The target is a Knr4/Smi1-like domain-containing protein from Lachnospiraceae.

Target sequence: MSIIENINERLSFDMETIGCGGEKEIEQVLSKSPIQLPDDYIELLKSIVGPQNVGVEFLVKNDGSSICIWSAKMALTQYEDYHRMYTEDFFISNELVEFIESVWFFGNDLGDLVYFYGKGKDGLGLYRVEDGSLGGEEADKIADTFTDFLVNGVGIDTAITL

Starting binder: SAAELLARRFADTAEDIEFDDSDPDAQWVELVYPNFTVRVEAFPNRPEPNRIRILPRADGEERIIDRTGDPDSSEAIFSESTYLFVRRLVKRLQ

Co-folded model of the target and the binder:
């Protein structure tokens, strides 16, 4: 069963934001990611295109917070933008370059938290970090897998609590 | 317009916002902050690259970030990804 068909009961989303496509973009995600991406994430990307090719917004019931999982196209755009912001001569931050080049950003809370897949202080997994304070030590682990996060509801509170 | 929508997303943080979508081939958004202005410029159907300009209020060099990507549409430059990039930019500049 796919993640999108088995979303945790705490989450809701608009089915009209779900689509198919983006095979070219998914191939580029696999090519550009500095870390091996989990199969459940890749399967999720196949089912999310979203309005204006941004992604899918999951609303957390009785909380008013959001978890946005980017489409493959948006994740690629964010990959390029993070690298431009932090690795170009204009904005060089050597202390952050190793971090930016080691993880894959996959979404945000539509606020100040950005989500990445990679190795943080608690091992390989999904993490949240404040967009203004990037770093592996600053990041809190959400879950081990996208299935744990979005189907089993592991780390939902961590993903939305600033 | 996409320009107006982008500008208004910064209304709560910027000292002032302005935009001009009157020329469909040369549109812009301008975000005024205490020590700098950020200006997002789109040139659909022109050879000029879309760009983000950082204009220091006092002494300092103007900085230009090339946003070449989909130059045929003002919607592409005034998109969600541009919003996120500019938001990060402003946070780093303050």
């Amino acid at each position: 069963m796919s993640i999108i068909e088995n979303i945790n009961e705490r989450l809701s989303f608009d089915m009209e934001t779900i689509g198919c496509g983006g095979e070219k973009e998914i191939e580029q995600v696999l090519s550009k990611s500095p870390i091996q991406l989990p199969d459940d994430y890749i399967e999720l990307l196949k089912s999310i295109v979203g309005p204006q090719n941004v992604g899918v917004e999951f609303l957390v019931k009785n909380d008013g917070s959001s978890i946005c999982i980017w489409s493959a196209k948006m994740a690629l755009t964010q990959y390029e933008d993070y690298h431009r912001m932090y690795t170009e001569d204009f904005f060089i931050s050597n202390e952050l370059v190793e971090f930016i080049e080691s993880v894959w950003f996959f979404g945000n809370d539509l606020g100040d938290l950005v989500y990445f897949y990679g190795k943080g202080k608690d091992g390989l997994g999904l993490y949240r970090v404040e967009d203004g304070s990037l770093g592996g030590e600053e990041a809190d682990k959400i879950a081990d897998t996208f299935t744990d996060f979005l189907v089993n509801g592991v780390g939902i509170d961590t993903a939305i609590t600033l | 317009s996409a320009a107006e929508l982008l500008a208004r997303r910064f209304a709560d943080t910027a000292e002032d916002i302005e935009f001009d979508d009157s020329d469909p081939d040369a549109q812009w958004v301008e975000l005024v902050y205490p020590n700098f202005t950020v200006r997002v410029e789109a040139f659909p159907n022109r050879p000029e690259p879309n760009r983000i300009r950082i204009l220091p209020r006092a002494d300092g060099e103007e900085r230009i970030i090339d946003r070449t990507g989909d130059p045929d549409s003002s919607e592409a430059i005034f998109s969600e990804s541009t919003y996120l990039f500019v938001r990060r930019l402003v946070k780093r500049l303050q």

All structures and outcomes here are computed, and none has been checked by experiment.

Step 1 makes R88N and L93I in the binder's second helix. R88 hydrogen-bonds to target Q78 and Y82, packs against Y82 and M85, and salt-bridges D131; L93 grazes target F91. True or false: the variant is predicted to bind less tightly than the starting design?

Result: True, far less tightly. No reliable complex emerges. Short, neutral asparagine probably cannot replace arginine's network, though L93I may contribute.

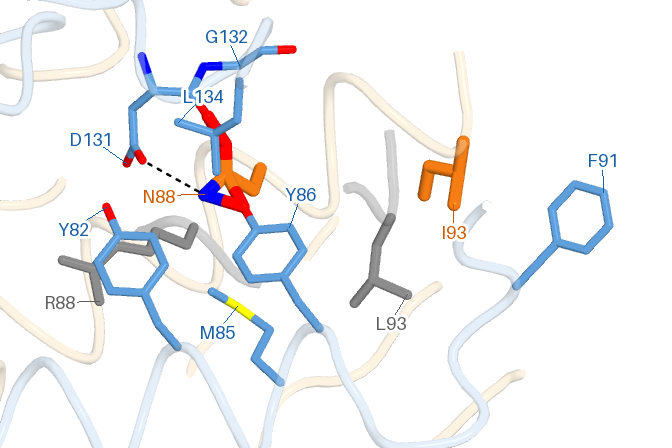
R88N and L93I near target Y82, M85, F91 and D131, with old side chains gray, new ones orange and target residues blue. Dashes in these pictures mark polar contacts in a single prediction; the discussion ignores those that don't recur across predictions.

Step 2 makes I65L, in a strand, and F85D, in the helix. I65 rests on target R84 and F90, and F85 on target D81 and M85. Would ordering this variant give me a better predicted binder?

Result: No, a much worse one. Its placement is uncertain. Aspartate would remove an aromatic surface and put negative charge beside target D81, a plausible cause.

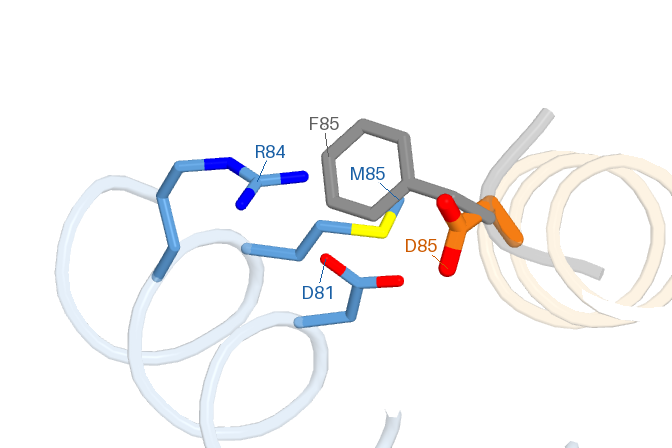
F85D near target D81, R84 and M85.

Step 3 makes I65W and F85W, at the same sites against target R84, F90, D81 and M85. Is the pair predicted to be deleterious?

Result: Yes, severely. No convincing arrangement is found. Either tryptophan may be too bulky.

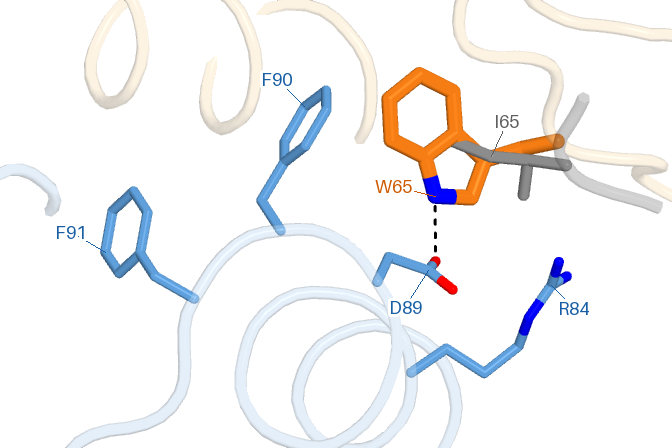
I65W near target R84, D89 and F90.

Step 4 makes R87K and R92L in the helix. R87 hydrogen-bonds to the backbone of target G111, and R92 lies against target Y86. Do these mutations improve modelled complementarity?

Result: Yes, predicted binding improves, and this becomes the running best. K87 keeps the hydrogen bond and adds a salt bridge to target D112. L92 settles against target M85, F90 and I92, a hydrophobic patch that should suit leucine. Binder R63 gains a hydrogen bond to the target's D89 backbone, while binder I54 leaves target F90. Either mutation could account for the gain.

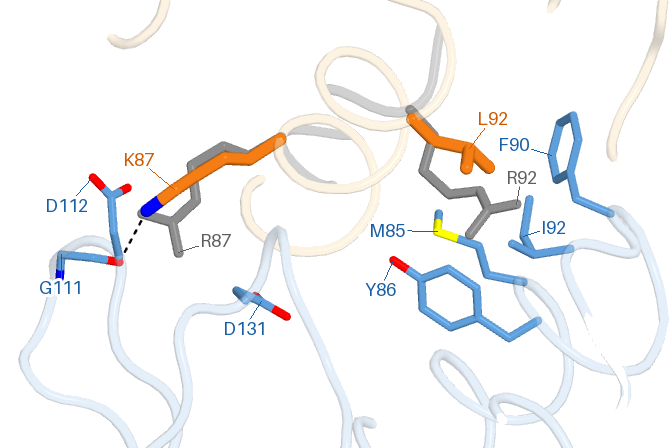
R92L and R87K near target M85, F90, I92, G111 and D112.

Step 5 makes R67H and E80N. Loop residue R67 salt-bridges target D81, and helix residue E80 leans on target M74. What would happen to predicted binding?

Result: It would weaken sharply, with no dependable docking. Both replacements are shorter and may fall short of those partners.

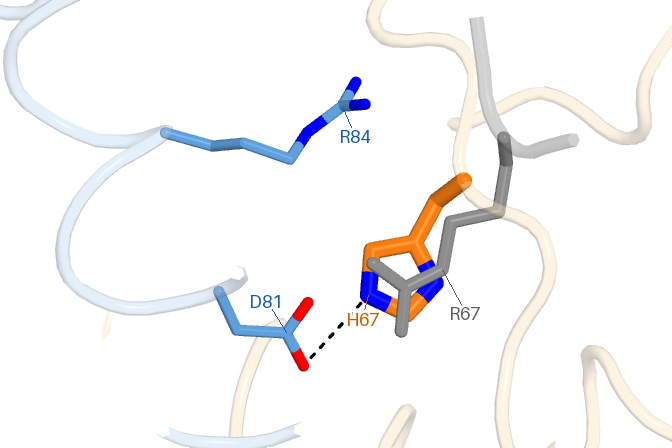
R67H near target D81 and R84.

Step 6 makes L84Y and R88K. Helix residue L84 only brushes target W70, Q78 and N108, while R88 engages target Q78, Y82, M85 and D131. True or false: predicted binding is weaker than for the running best?

Result: True, far weaker. The binding mode is unresolved. Lysine retains the charge but lacks arginine's branched hydrogen-bonding tip, and tyrosine may be too large.

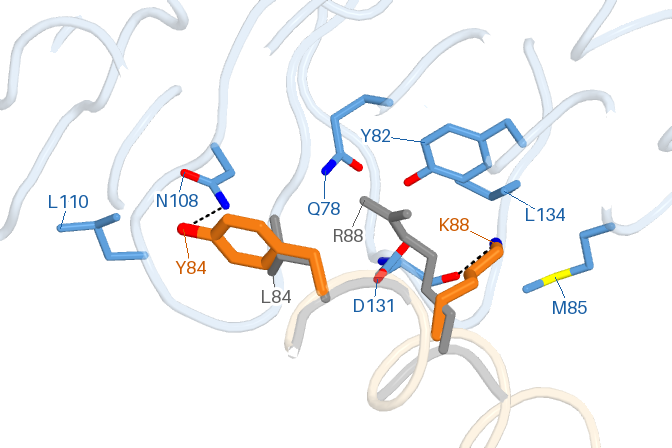
R88K and L84Y near target Q78, Y82, N108 and D131.

Step 7 makes S81H and L84Y. Helix residue S81 sits against target M74, and L84 skims target W70, Q78 and N108. Should I expect a better binder from this order?

Result: No, a far worse one, with no trustworthy fit. Two added rings may crowd this face of the helix.

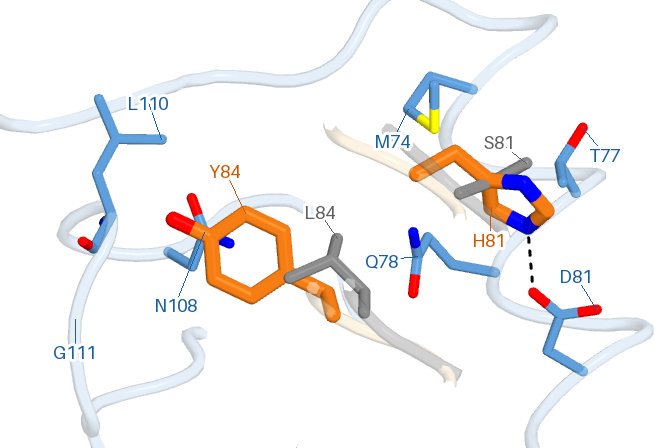
S81H and L84Y near target M74, Q78 and N108.

Step 8 makes I65H and R88Y. I65 touches target F90, and R88 links target Q78, Y82 and D131. Does the model find these mutations deleterious?

Result: Yes, strongly. The complex is poorly defined. Tyrosine cannot supply the salt bridge, and histidine is a more polar partner for F90; both could matter.

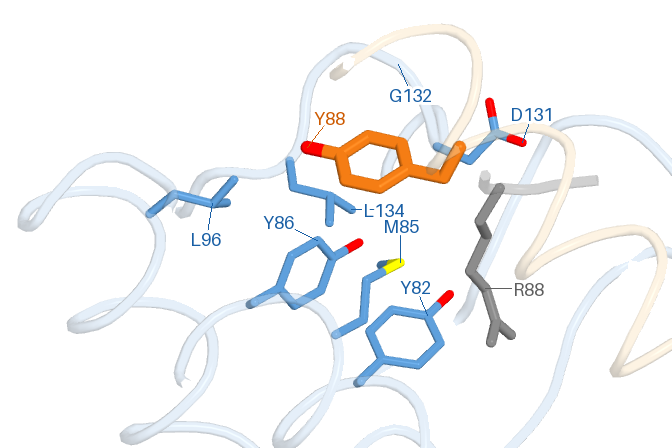
R88Y near target Y82, M85 and D131.

Step 9 makes R88N and L92R. R88 bonds to target Q78, Y82 and D131, and L92 covers target M85, F90 and I92. Does the modelled interface improve?

Result: No, predicted binding worsens greatly, without a credible docking. The starting design docked with R92, so suspicion falls mainly on R88N.

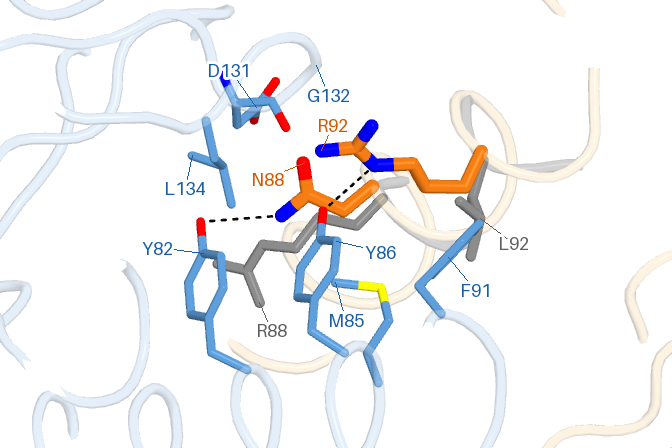
R88N and L92R near target Y82, M85, Y86 and D131.

Step 10 makes F85I and R88L. F85 lies on target D81 and M85, beside R88's contacts with target Q78, Y82 and D131. Suppose both were introduced: how would predicted binding respond?

Result: It would drop steeply. No clear complex forms in the model, perhaps because both the ring and the polar network are gone.

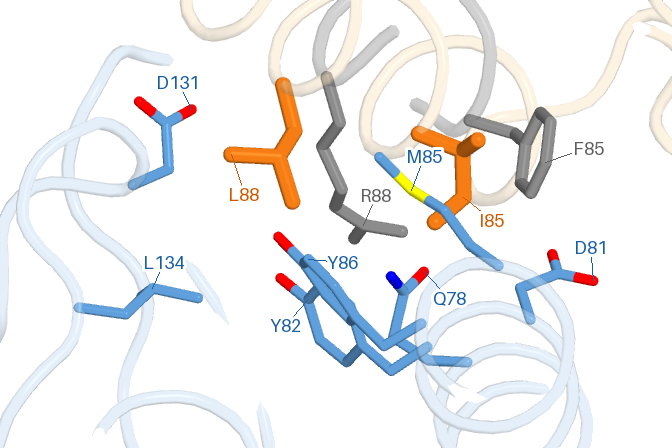
R88L and F85I near target D81, Y82, M85 and D131.

Step 11 makes R63K and R88L. Strand residue R63 touches target F90 and hydrogen-bonds to the D89 backbone; R88 bonds to target Q78, Y82 and D131. True or false: the variant is expected to bind less tightly than the running best?

Result: True, by a wide margin. K63 keeps only the F90 contact. L88 still packs against target Y82, M85 and D131, but the hydrogen bonds and salt bridge vanish. Although binder K87 and K91 now pair with D131, packing and nearby charge seem poor substitutes for arginine.

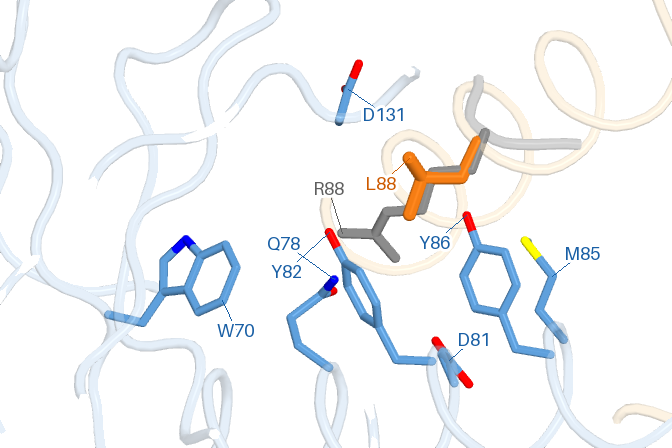
R88L near target Q78, Y82, M85 and D131.

Step 12 makes G69R, in the loop, and I77E, in the helix. Neither old residue touches the target consistently. Would ordering this give me a better predicted binder?

Result: Yes, and it becomes the running best. R69 finds no steady partner, but E77 packs against target K73 and M74. Binder D70 now salt-bridges K73, binder S74 hydrogen-bonds to the target's Q52 backbone, and binder A76 rests on Q52. The wider interface probably helps, with glutamate suiting the nearby lysine, though neither mutation is tested alone.

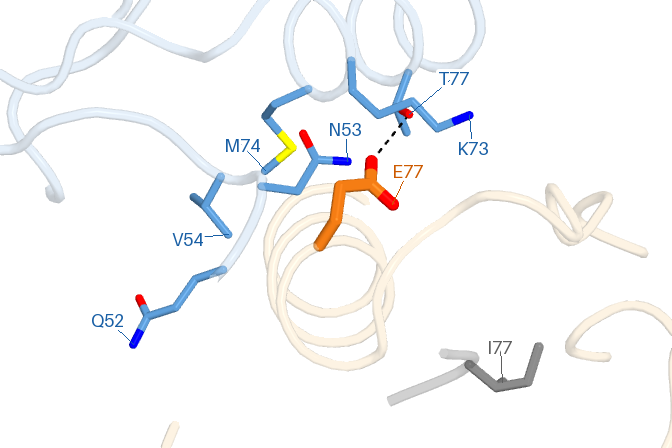
I77E near target Q52, K73 and M74, with the old binder overlaid on the new pose.

Step 13 makes E80L and F85N. E80 contacts target M74, and F85 contacts target D81 and M85. Is this deleterious in the prediction?

Result: Yes, highly. L80 still meets M74, and N85 hydrogen-bonds to D81 but loses M85. Binder I65 and R67 pick up target D89, with R67 also near the like-charged target R84. Losing the ring's hydrophobic packing may be the larger cost.

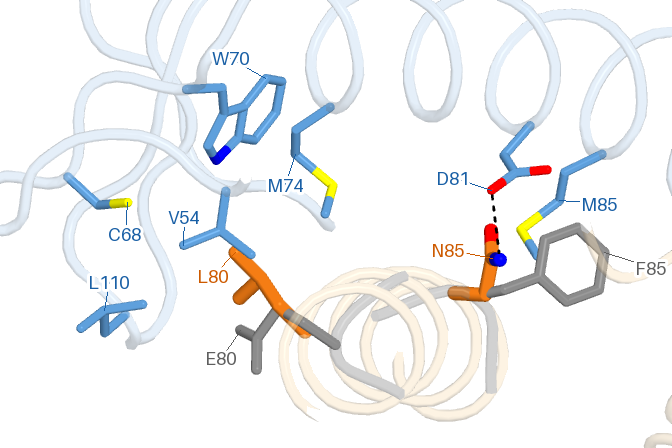
F85N and E80L near target M74, D81 and M85.

Step 14 makes D66E and L84M. Strand residue D66 hydrogen-bonds through its backbone to target R84, and L84 grazes target W70, Q78 and N108. Does computed complementarity improve?

Result: No, predicted binding is about unchanged, and the running best stays. E66 keeps the backbone bond, which needs no particular side chain. M84 packs against target W70, M74 and Q78, yet the added contact brings no evident net gain.

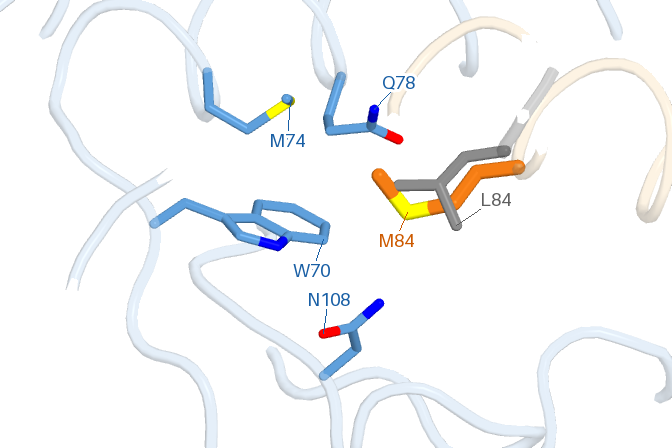
L84M near target W70, M74 and Q78.

Step 15 makes D66K and R67N. D66 makes its backbone bond to target R84, and R67 salt-bridges target D81. What would these do to predicted binding?

Result: It would weaken. The backbone bond survives, but N67 loses D81 and merely brushes R84. Binder E80 gains target V54, while binder D70, S74 and A76 lose their hold on target K73 and Q52. Those losses probably contribute, as might placing lysine near R84.

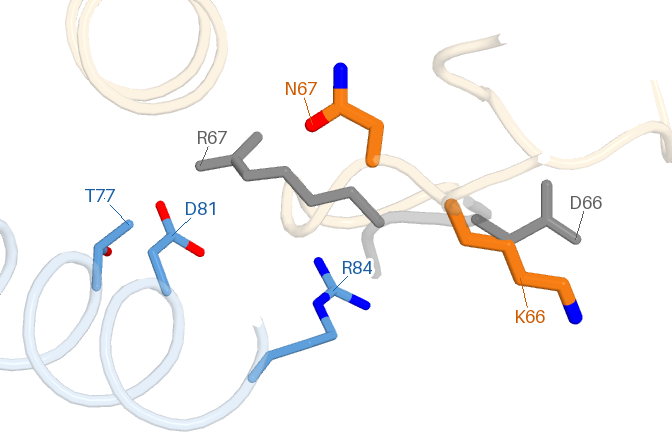
R67N and D66K near target D81 and R84.

Step 16 makes E77D and L93I. E77 packs against target K73 and M74, and L93 hardly reaches target F90. True or false: predicted binding falls below the running best?

Result: True, far below. I93 now packs against F90, while D77 only skims K73, M74 and their neighbours. Aspartate may be too short, but isoleucine at 77 also docked without steady contact, so L93I, less comfortable in a helix, may share the blame.

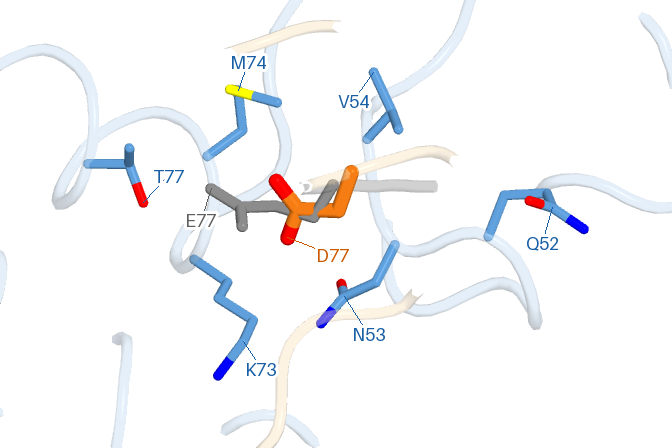
E77D near target Q52, K73 and M74.

Step 17 makes R67Y and S73T in the loop. R67 salt-bridges target D81, and S73 grazes target K73. Would this order bring a better predicted binder?

Result: Yes, and it becomes the running best. Y67 both packs against and hydrogen-bonds to D81, while binder R69 takes over the salt bridge. T73 hydrogen-bonds to target K73, whose salt bridge passes from binder D70 to D72. Tyrosine may offer reach that histidine and asparagine lacked, though the credit cannot be divided between these mutations.

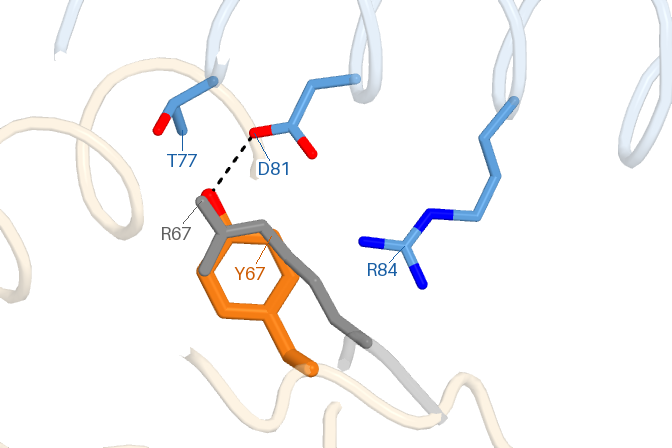
R67Y near target T77, D81 and R84.

The best design overall carries R67Y, G69R, S73T, I77E, R87K and R92L. It is predicted to bind far better than the start, with a confidently modelled interface.

Final binder: SAAELLARRFADTAEDIEFDDSDPDAQWVELVYPNFTVRVEAFPNRPEPNRIRILPRADGEERIIDYTRDPDTSEAEFSESTYLFVKRLVKLLQ

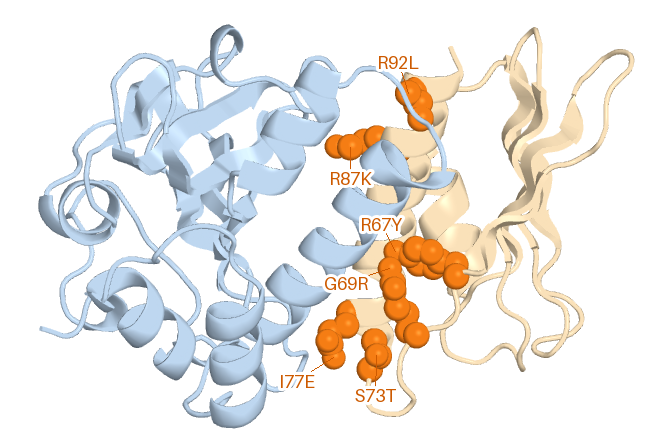
The final complex, with the target pale blue, the binder pale orange and side chains that differ from the start shown as orange spheres.

What does this target want from a binder? The predictions favor arginine at binder 88, linking target Q78, Y82 and D131, and hydrophobic cover for target M85 and F90 from binder F85, I65, L89 and L92. They favor tyrosine at 67 and arginine at 69 facing target D81, and T73 with acidic D72 and E77 around target K73. Binder R63, K87 and S74 add hydrogen bonds to the target's backbone, while position 66 bonds to target R84 through its own.

The predictions argue against replacing R88 or F85, putting rings at 65, 81 or 84, using shorter side chains at 67 or 77, and isoleucine at 93. Every mutation came paired with another, so these preferences for individual positions remain inferences.